Designing a minibinder against a Deinococcus pilin

The target is the Pilin A4 domain-containing protein from Deinococcus.

Target sequence: MSRSPLLLMTFPVLLASCSGTFEAHNEKRARQLRHDNALYFRTQCVTALERARATATPQQLPAGLNGQPCTSALLGDYALSDDMAATVKASVVTLDPQRLSDYTVTVTSLNDETFRYVDRGDAEAAAEQAGTYTEAAPDVTSEDTDSSTLNVQEQTP

Starting binder: GIKIEVDFENFTEEDLEEIMEEIKEQVKGMSPEEIKKEIIEFMEELRESEQEFAKEIGGKNMGAVIKGKFNFVKIFKHIYRYLKRLQ

Predicted complex (target, then binder):
């Protein structure tokens, strides 16, 4: 009998504050769910925009999408559902009127957290073709999604 | 169609480059319009696979689901760049 069961009984801090920490733990889980829902929603919206842009002729987003949520009927079959929209407070697609293939998605969580994704597809493609591609600075918003380039609050387990 | 296996949890820039080279190889010899059609179908299949992945593990590890979906986004961005160059 070489195992010591006494080490399993040395978690008194958690036991001593169970009532307060139990309610705080439930609120923490709810906040985490709302946070994760917004990150999920943002990713779904970006996917919808990429699909819409790739399938359009010309490969652009409709100008009317500027300022619209990710549920906009202008996304056709790619539009996110009202059920999914209920998991976040708001979403906004922002287009550059000079480059309708460049977009930003801004999602506001039910915790009032803001998550953004910035794409500058035409500018990036033009730079590659001309041989002038420049790595994005931390505050520059045309990114291909290295986690070090996210400028919103994001948690990964 | 295009058939590519992707590990969404252990995804690197090298993996992305390999996926894009595999796509280019599998559509080799097709017309630009055929390439666009095949890639659009692949994008839909990839989206469906990610939805199935998210259903299987979503309640267990939402962080992994979000990371996996972000890796799908990376692939779609590179596909857009590739399709743009075909025009």
């Amino acid at each position: 009998m070489s195992r010591s069961p006494l080490l399993l009984m040395t978690f008194p801090v958690l036991l001593a504050s169970c009532s307060g920490t139990f309610e705080a733990h439930n609120e923490k889980r709810a906040r985490q769910l709302r946070h994760d829902n917004a990150l999920y929603f943002r990713t779904q919206c970006v996917t919808a925009l990429e699909r819409a842009r790739a399938t359009a002729t010309p490969q652009q987003l409709p100008a009317g999408l500027n300022g619209q949520p990710c549920t906009s009927a202008l996304l056709g079959d790619y539009a996110l559902s009202d059920d999914m929209a209920a998991t976040v407070k708001a979403s906004v697609v922002t287009l550059d009127p000079q480059r309708l293939s460049d977009y930003t998605v801004t999602v506001t969580s039910l915790n009032d957290e803001t998550f953004r994704y910035v794409d500058r597809g035409d500018a990036e493609a033009a730079a590659e073709q001309a041989g002038t591609y420049t790595e994005a600075a931390p505050d520059v918003t045309s990114e291909d999604t290295d986690s070090s380039t996210l400028n919103v609050q994001e948690q990964t387990p | 169609g295009i058939k590519i296996e992707v590990d969404f949890e252990n995804f690197t820039e090298e993996d992305l480059e390999e996926i894009m080279e595999e796509i280019k190889e599998q559509v080799k010899g097709m017309s630009p319009e055929e390439i666009k059609k095949e890639i659009i179908e692949f994008m839909e299949e990839l989206r469906e696979s990610e939805q199935e992945f998210a259903k299987e593990i979503g309640g267990k590890n939402m962080g992994a689901v979000i990371k996996g979906k972000f890796n799908f986004v990376k692939i779609f961005k590179h596909i857009y760049r590739y399709l743009k160059r075909l025009q």

Nothing here is measured by experiment: the structures and the binding effects are all computational predictions.

Problem 1. Which direction does predicted binding move when the binder takes the mutations M62→R and R85→I?

Solution. Downward. In the starting design, M62 on helix 3 grazes target D36, and R85 forms a salt bridge with target E128. The variant cannot be placed reliably on the target, so its contacts offer no explanation. The starting design remains the parent, the best design so far, on which the next step builds.

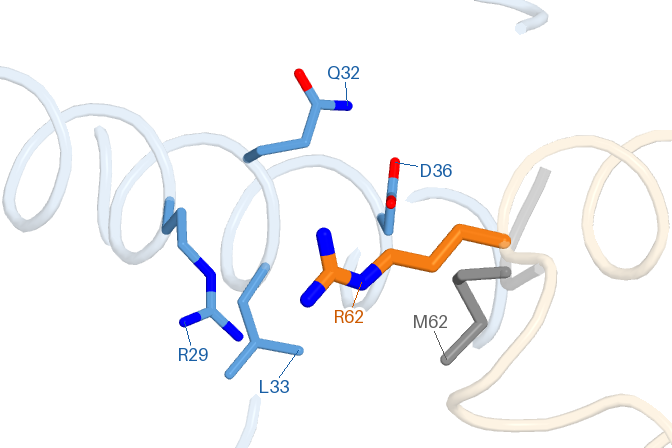
M62→R near target R29, Q32, L33 and D36, with the variant laid onto the parent's pose, the old side chain gray, the new one orange and target residues blue. Throughout, dashed lines are the polar contacts of just the one model drawn; only those that persist from model to model count as bonds in the text.

Problem 2. True or false: K69→S would boost the binder's predicted affinity.

Solution. True, and by a wide margin. On helix 3, K69 lies against target Y40, T43 and Q44 and hydrogen bonds to Q44. Serine keeps that bond and the packing with Y40 and T43, and the binder shifts position. A small polar side chain probably lets the helix settle where a long, charged one fits poorly. This variant becomes the parent.

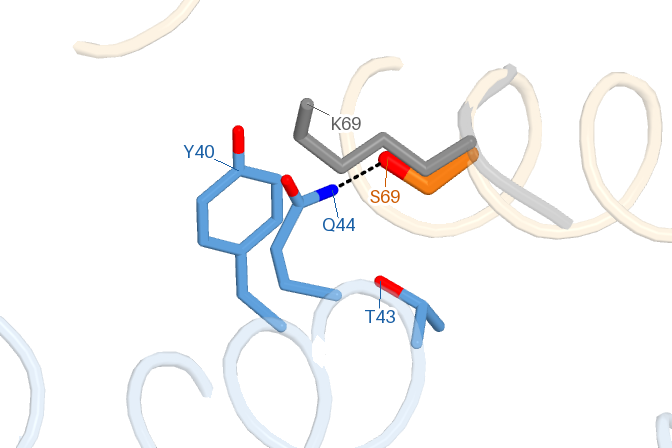
K69→S with target Y40, T43 and Q44, the old binder laid onto the new pose.

Problem 3. How would binding shift if the binder took on E44→N and F70→E?

Solution. It is predicted to strengthen. On helix 2, position 44 trades a salt bridge with target R51 for a hydrogen bond. On helix 3, F70 rests against target R42, T43 and Y117, whereas glutamate stays against T43 and pairs with the charge of R42. That pairing is a plausible source of the gain, though neither mutation is tested alone. Both are carried forward.

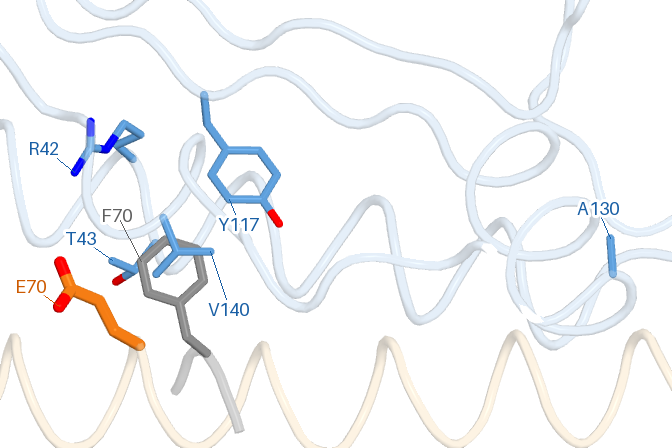
F70→E with target R42, T43 and Y117.

Problem 4. If R47→E were the only difference from the parent, would binding remain the same?

Solution. Yes, predicted binding is about the same. R47 on helix 2 hydrogen bonds to target Q44 and lies against target R51 despite their like charges. Glutamate keeps the packing and removes the repulsion, but loses the bond. Elsewhere, binder K36 and E50 gain contacts while binder M43 and F76 lose some, so the effects may cancel. The parent keeps R47.

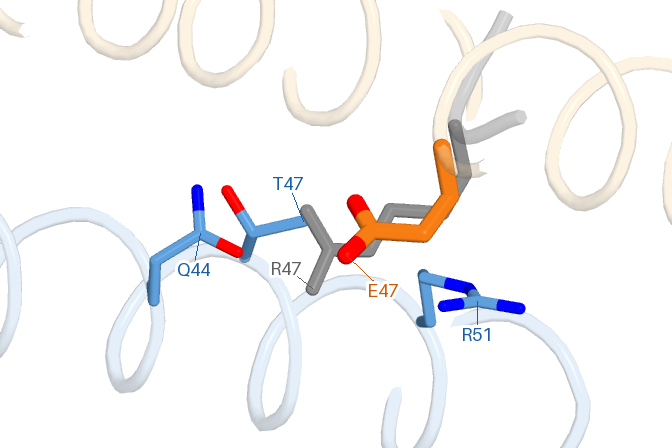
R47→E with target Q44, T47 and R51.

Problem 5. Which direction does binding move with R85→K?

Solution. Nowhere much; the prediction stays flat. Near the end of helix 3, R85 only brushes target E128 and Q129 in this parent. Lysine sits against both and forms a salt bridge with E128 as the pose shifts. These closer contacts bring no evident benefit, and the mutation is set aside.

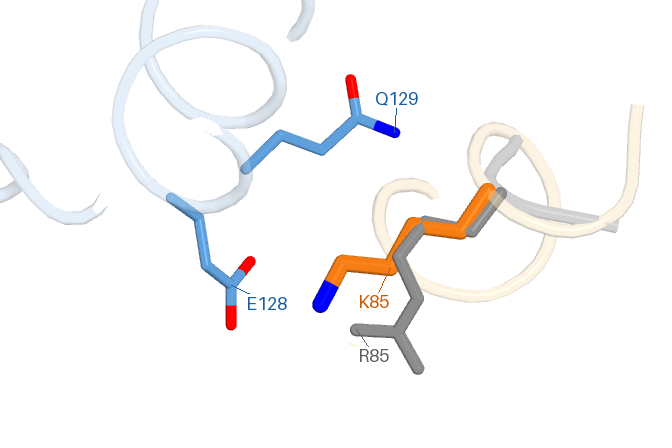
R85→K with target E128 and Q129.

Problem 6. True or false: R47→Q with K77→E would raise affinity for the target.

Solution. False; computed affinity stays about level. Q47 preserves the hydrogen bond to target Q44 and the packing against target R51. On helix 3, K77 forms salt bridges with target E50 and D119, and glutamate puts a like charge beside both, while still touching target E50 and bonding to target Y117. Either those bridges matter little or relief of repulsion at position 47 offsets their loss. The parent is unchanged.

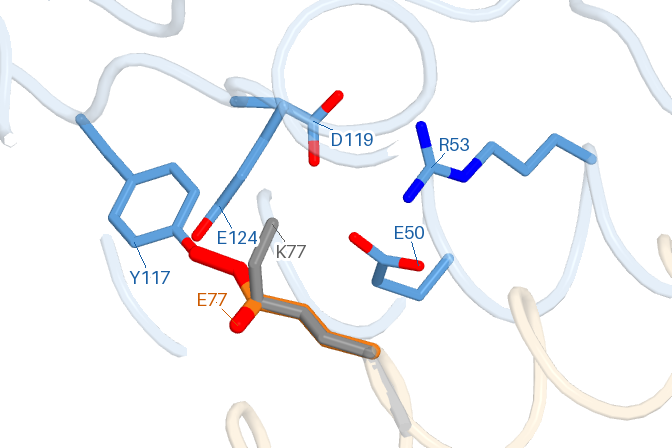
K77→E with target E50, R53, Y117 and D119.

Problem 7. How would binding respond if the binder took on Y80→E and R81→M?

Solution. It is expected to weaken. Y80 on helix 3 lies against target R53 and G121 and hydrogen bonds to target D122. Glutamate forms a salt bridge with R53, but gives up G121 and D122 and sits near the like charge of target E50. Uncharged M81 loses the arginine's bridge to target E124. Either change could be responsible, and neither is kept.

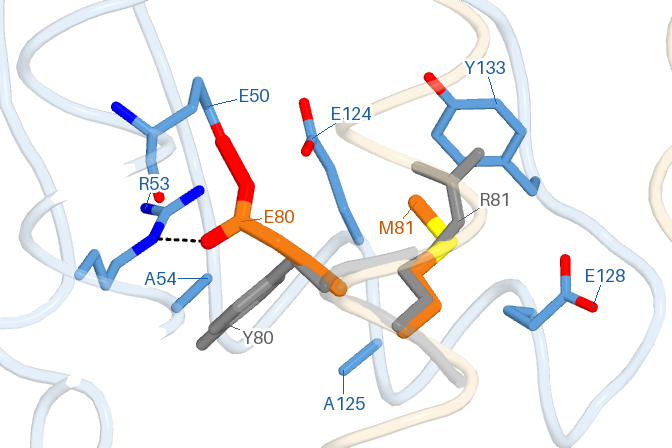
Y80→E and R81→M with target E50, R53, A54, E124, A125 and E128.

Problem 8. If A54→V and F76→K were the only differences from the parent, would binding remain the same?

Solution. No, predicted binding falls sharply. On helix 2, valine makes fuller contact with target Y40 than alanine does. On helix 3, the F76 ring spans target T47, E50 and R51, while lysine retains only T47, and neighbouring binder K77 loses its bridge to target E50. Losing the broad nonpolar ring is the likelier cause, though V54 may contribute. Both mutations are dropped.

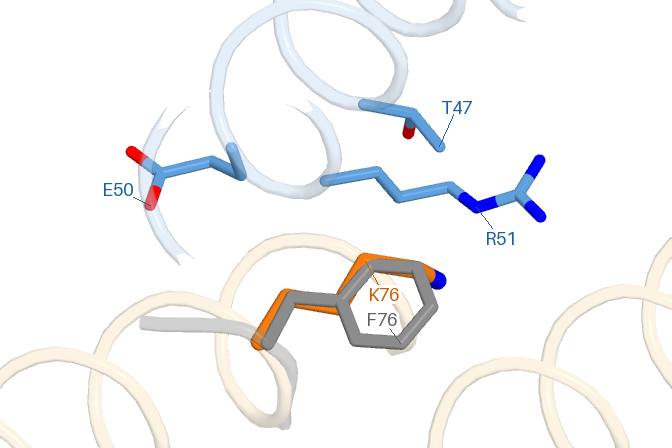
F76→K with target T47, E50 and R51.

Problem 9. Which way does binding move with N44→D and E50→S on the binder's helix 2?

Solution. It stays roughly flat in the prediction. D44 turns the hydrogen bond with target R51 into a salt bridge, while S50 gives up a hydrogen bond to target Q44, as does binder R47. Gains and losses may balance, or each may be small. The parent stays.

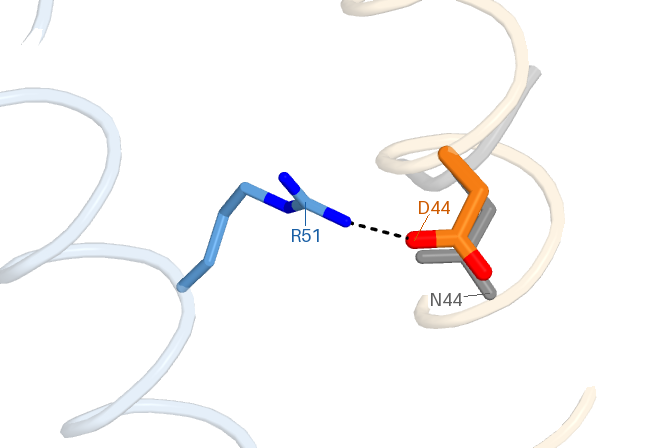
N44→D with target R51.

Problem 10. True or false: R47→D would boost the binder's affinity.

Solution. False; modelled affinity drops steeply. Aspartate forms a salt bridge with target R51 but no longer lies along it or bonds to target Q44. The binder shifts, and its Y80 loses hold of target R53, G121 and D122. Since glutamate is tolerated in step 4, the trouble is probably aspartate's shortness, or its poorer fit in a helix, more than its charge. The mutation is discarded.

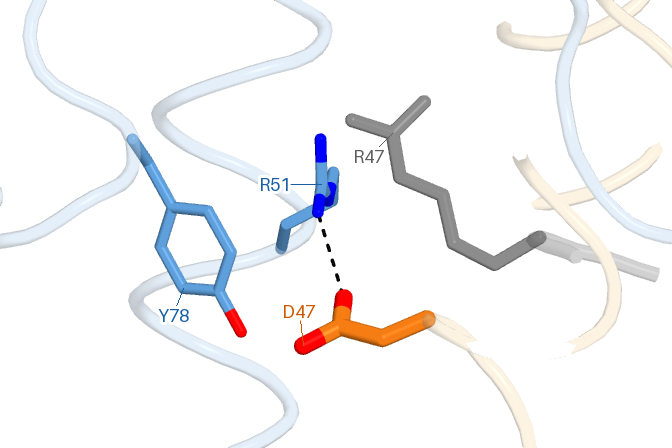
R47→D with target R51 and Y78, the old binder laid onto the new pose.

Problem 11. How would binding shift with F76→Q and K77→E?

Solution. It is predicted to weaken greatly. Q76 reaches target T47 and E50 but not R51, and binder M43 comes away from target R51 and A54. E77 keeps the bond to target Y117 but faces the like charges of target E50 and E124. Because K77→E is tolerated in step 6, albeit with another partner, suspicion again falls on losing F76. Neither mutation is retained.

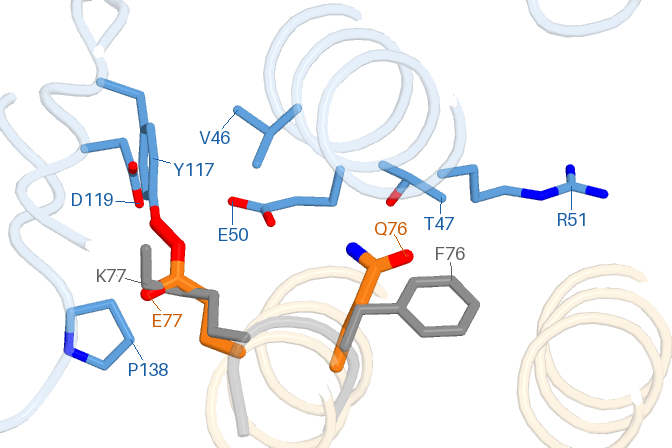
F76→Q and K77→E with target T47, E50, R51, Y117 and D119.

Problem 12. If only I66→Q and K77→W separated a variant from the parent, would binding remain the same?

Solution. No, computed binding decreases a great deal. I66 on helix 3 nestles among target D36, L39 and Y40, whereas glutamine merely skims target L33. W77 forfeits the lysine's salt bridges, instead meeting target V46 and Y117 and bonding to target T43. The binder adopts a different pose, perhaps through loss of a hydrophobic anchor, the bulk of tryptophan, or both. The parent stands.

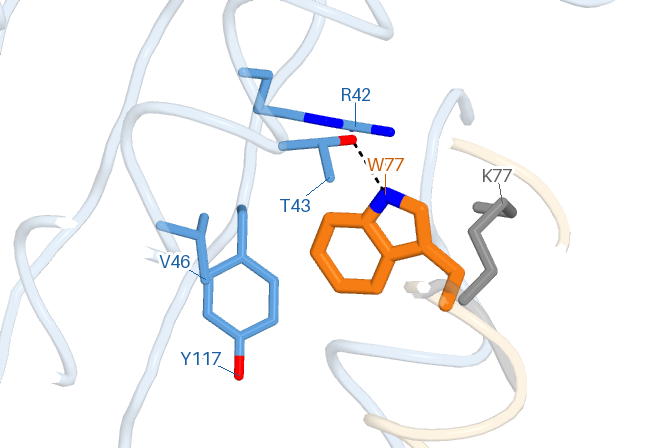
K77→W with target R42, T43, V46 and Y117, the old binder laid onto the new pose.

Problem 13. Which direction does binding move with K36→G and I66→N?

Solution. Far downward, by prediction. G36 loses the lysine's hydrogen bond to target T57, and glycine may also loosen helix 2. N66 still touches target L39 and Y40 and bonds to the target backbone at D36 and Y40. Taken with step 12, this suggests that a polar side chain is a poor substitute for I66, though neither step isolates it. Both mutations are left behind.

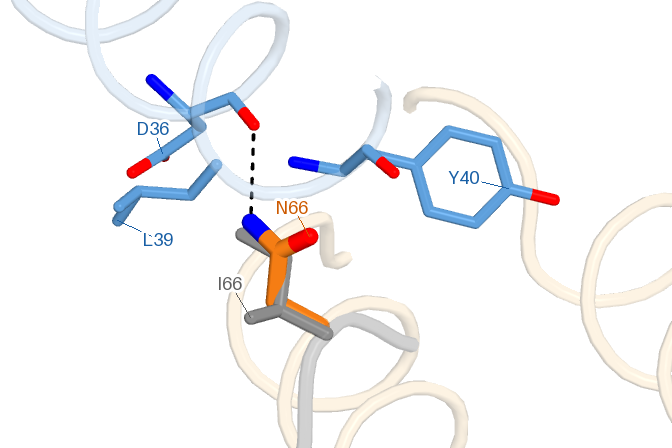
I66→N with target D36, L39 and Y40.

Problem 14. True or false: R47→H with F72→L would increase affinity for the target.

Solution. True, predicted affinity goes up. H47 gives up the bond to target Q44 but stays against target R51 and hydrogen bonds to it, and a mostly neutral ring should avoid arginine's repulsion. On helix 3, L72 touches target T47 just as phenylalanine does. Binder K36 and I40 gain contacts with target T55 and A54, while some helix 3 contacts lapse. The credit cannot be divided, and both mutations enter the parent.

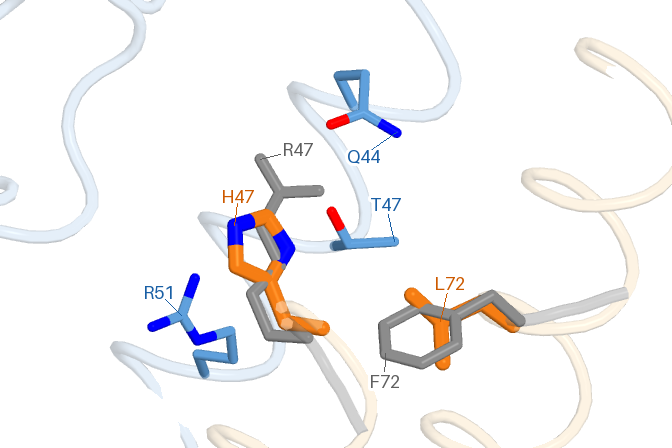
R47→H and F72→L with target Q44, T47 and R51.

Problem 15. How would binding change if the binder took on K36→T and H47→Y?

Solution. It is predicted to hold about steady. K36 hydrogen bonds to target T57 and to the target backbone from A54 to A56, while threonine only grazes target Q59. Y47 stays against target R51 without the hydrogen bond. Binder K77 regains contact with target Y117, which may compensate. The parent keeps K36 and H47.

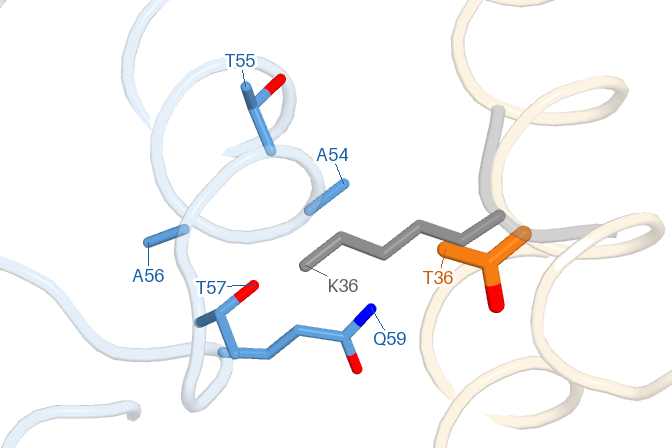
K36→T with target A54, T55, A56, T57 and Q59.

Problem 16. If K74→R and R81→Y were the only differences from the parent, would binding remain the same?

Solution. Yes, modelled binding hardly moves. Neither side chain at position 74 on helix 3 makes lasting contact with the target. R81 now bridges to target E124 and E128 and hydrogen bonds to target Y133, whereas tyrosine just brushes target G121. The contacts do not explain why this loss costs so little. Neither mutation is adopted.

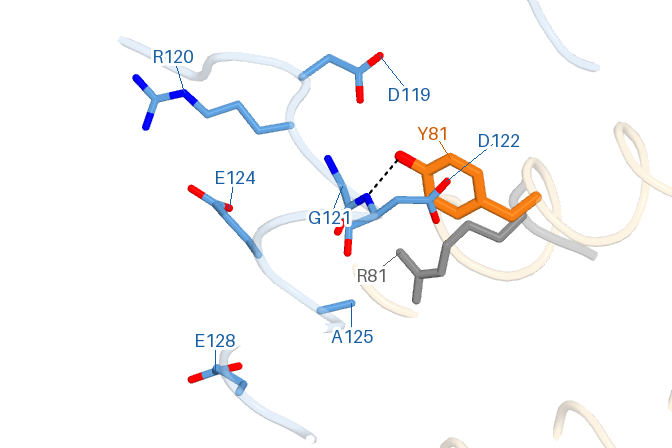
R81→Y with target G121, E124, A125 and E128.

Problem 17. Which way does binding move with M62→F and V65→M?

Solution. Predicted binding stays essentially flat. Early in helix 3, F62 extends the methionine's contact with target D36 to L33 and N37, and M65 rests on target Y40 as valine does. Extra hydrophobic bulk here seems to be accommodated without helping, so the parent is retained.

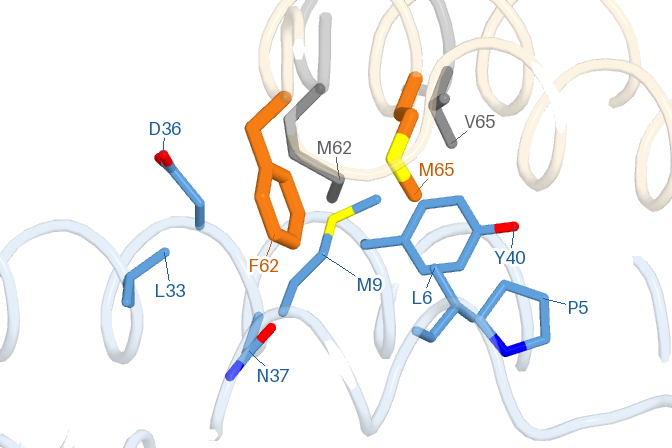
M62→F and V65→M with target L33, D36, N37 and Y40.

The best design of the series comes from step 14. It carries E44→N, R47→H, K69→S, F70→E and F72→L, has a confidently modelled interface, and is predicted to bind far better than the start.

Final binder: GIKIEVDFENFTEEDLEEIMEEIKEQVKGMSPEEIKKEIIEFMNELHESEQEFAKEIGGKNMGAVIKGSENLVKIFKHIYRYLKRLQ

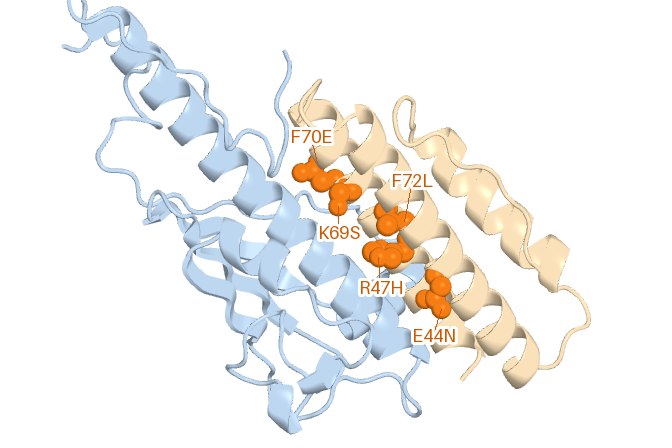
The whole final complex, with the target pale blue, the binder pale orange and the side chains that differ from the start shown as orange spheres.

Against this target, the predictions favor a binder whose helix 3 lies along the target helix running from D36 to T55. The clearest preference is for small, polar serine over lysine at binder position 69. Paired mutations suggest keeping a hydrophobic side chain at 66, against target L39 and Y40, and an aromatic ring at 76, across target T47, E50 and R51. More tentatively, they favor glutamate at 70 facing target R42, leucine at 72 on target T47, and tyrosine at 80 reaching target R53 and D122.

On binder helix 2, the predictions favor a polar partner for target R51 at position 44 and a side chain at 47 that can lie against that arginine, as histidine does. They disfavor aspartate at 47 and, on the evidence of pairs, polar replacements at 66 or 76. Tryptophan at 77, glycine at 36 and the combination of arginine at 62 with isoleucine at 85 also call for caution. Salt bridges often come and go with little predicted effect, so avoid giving up close packing to gain one.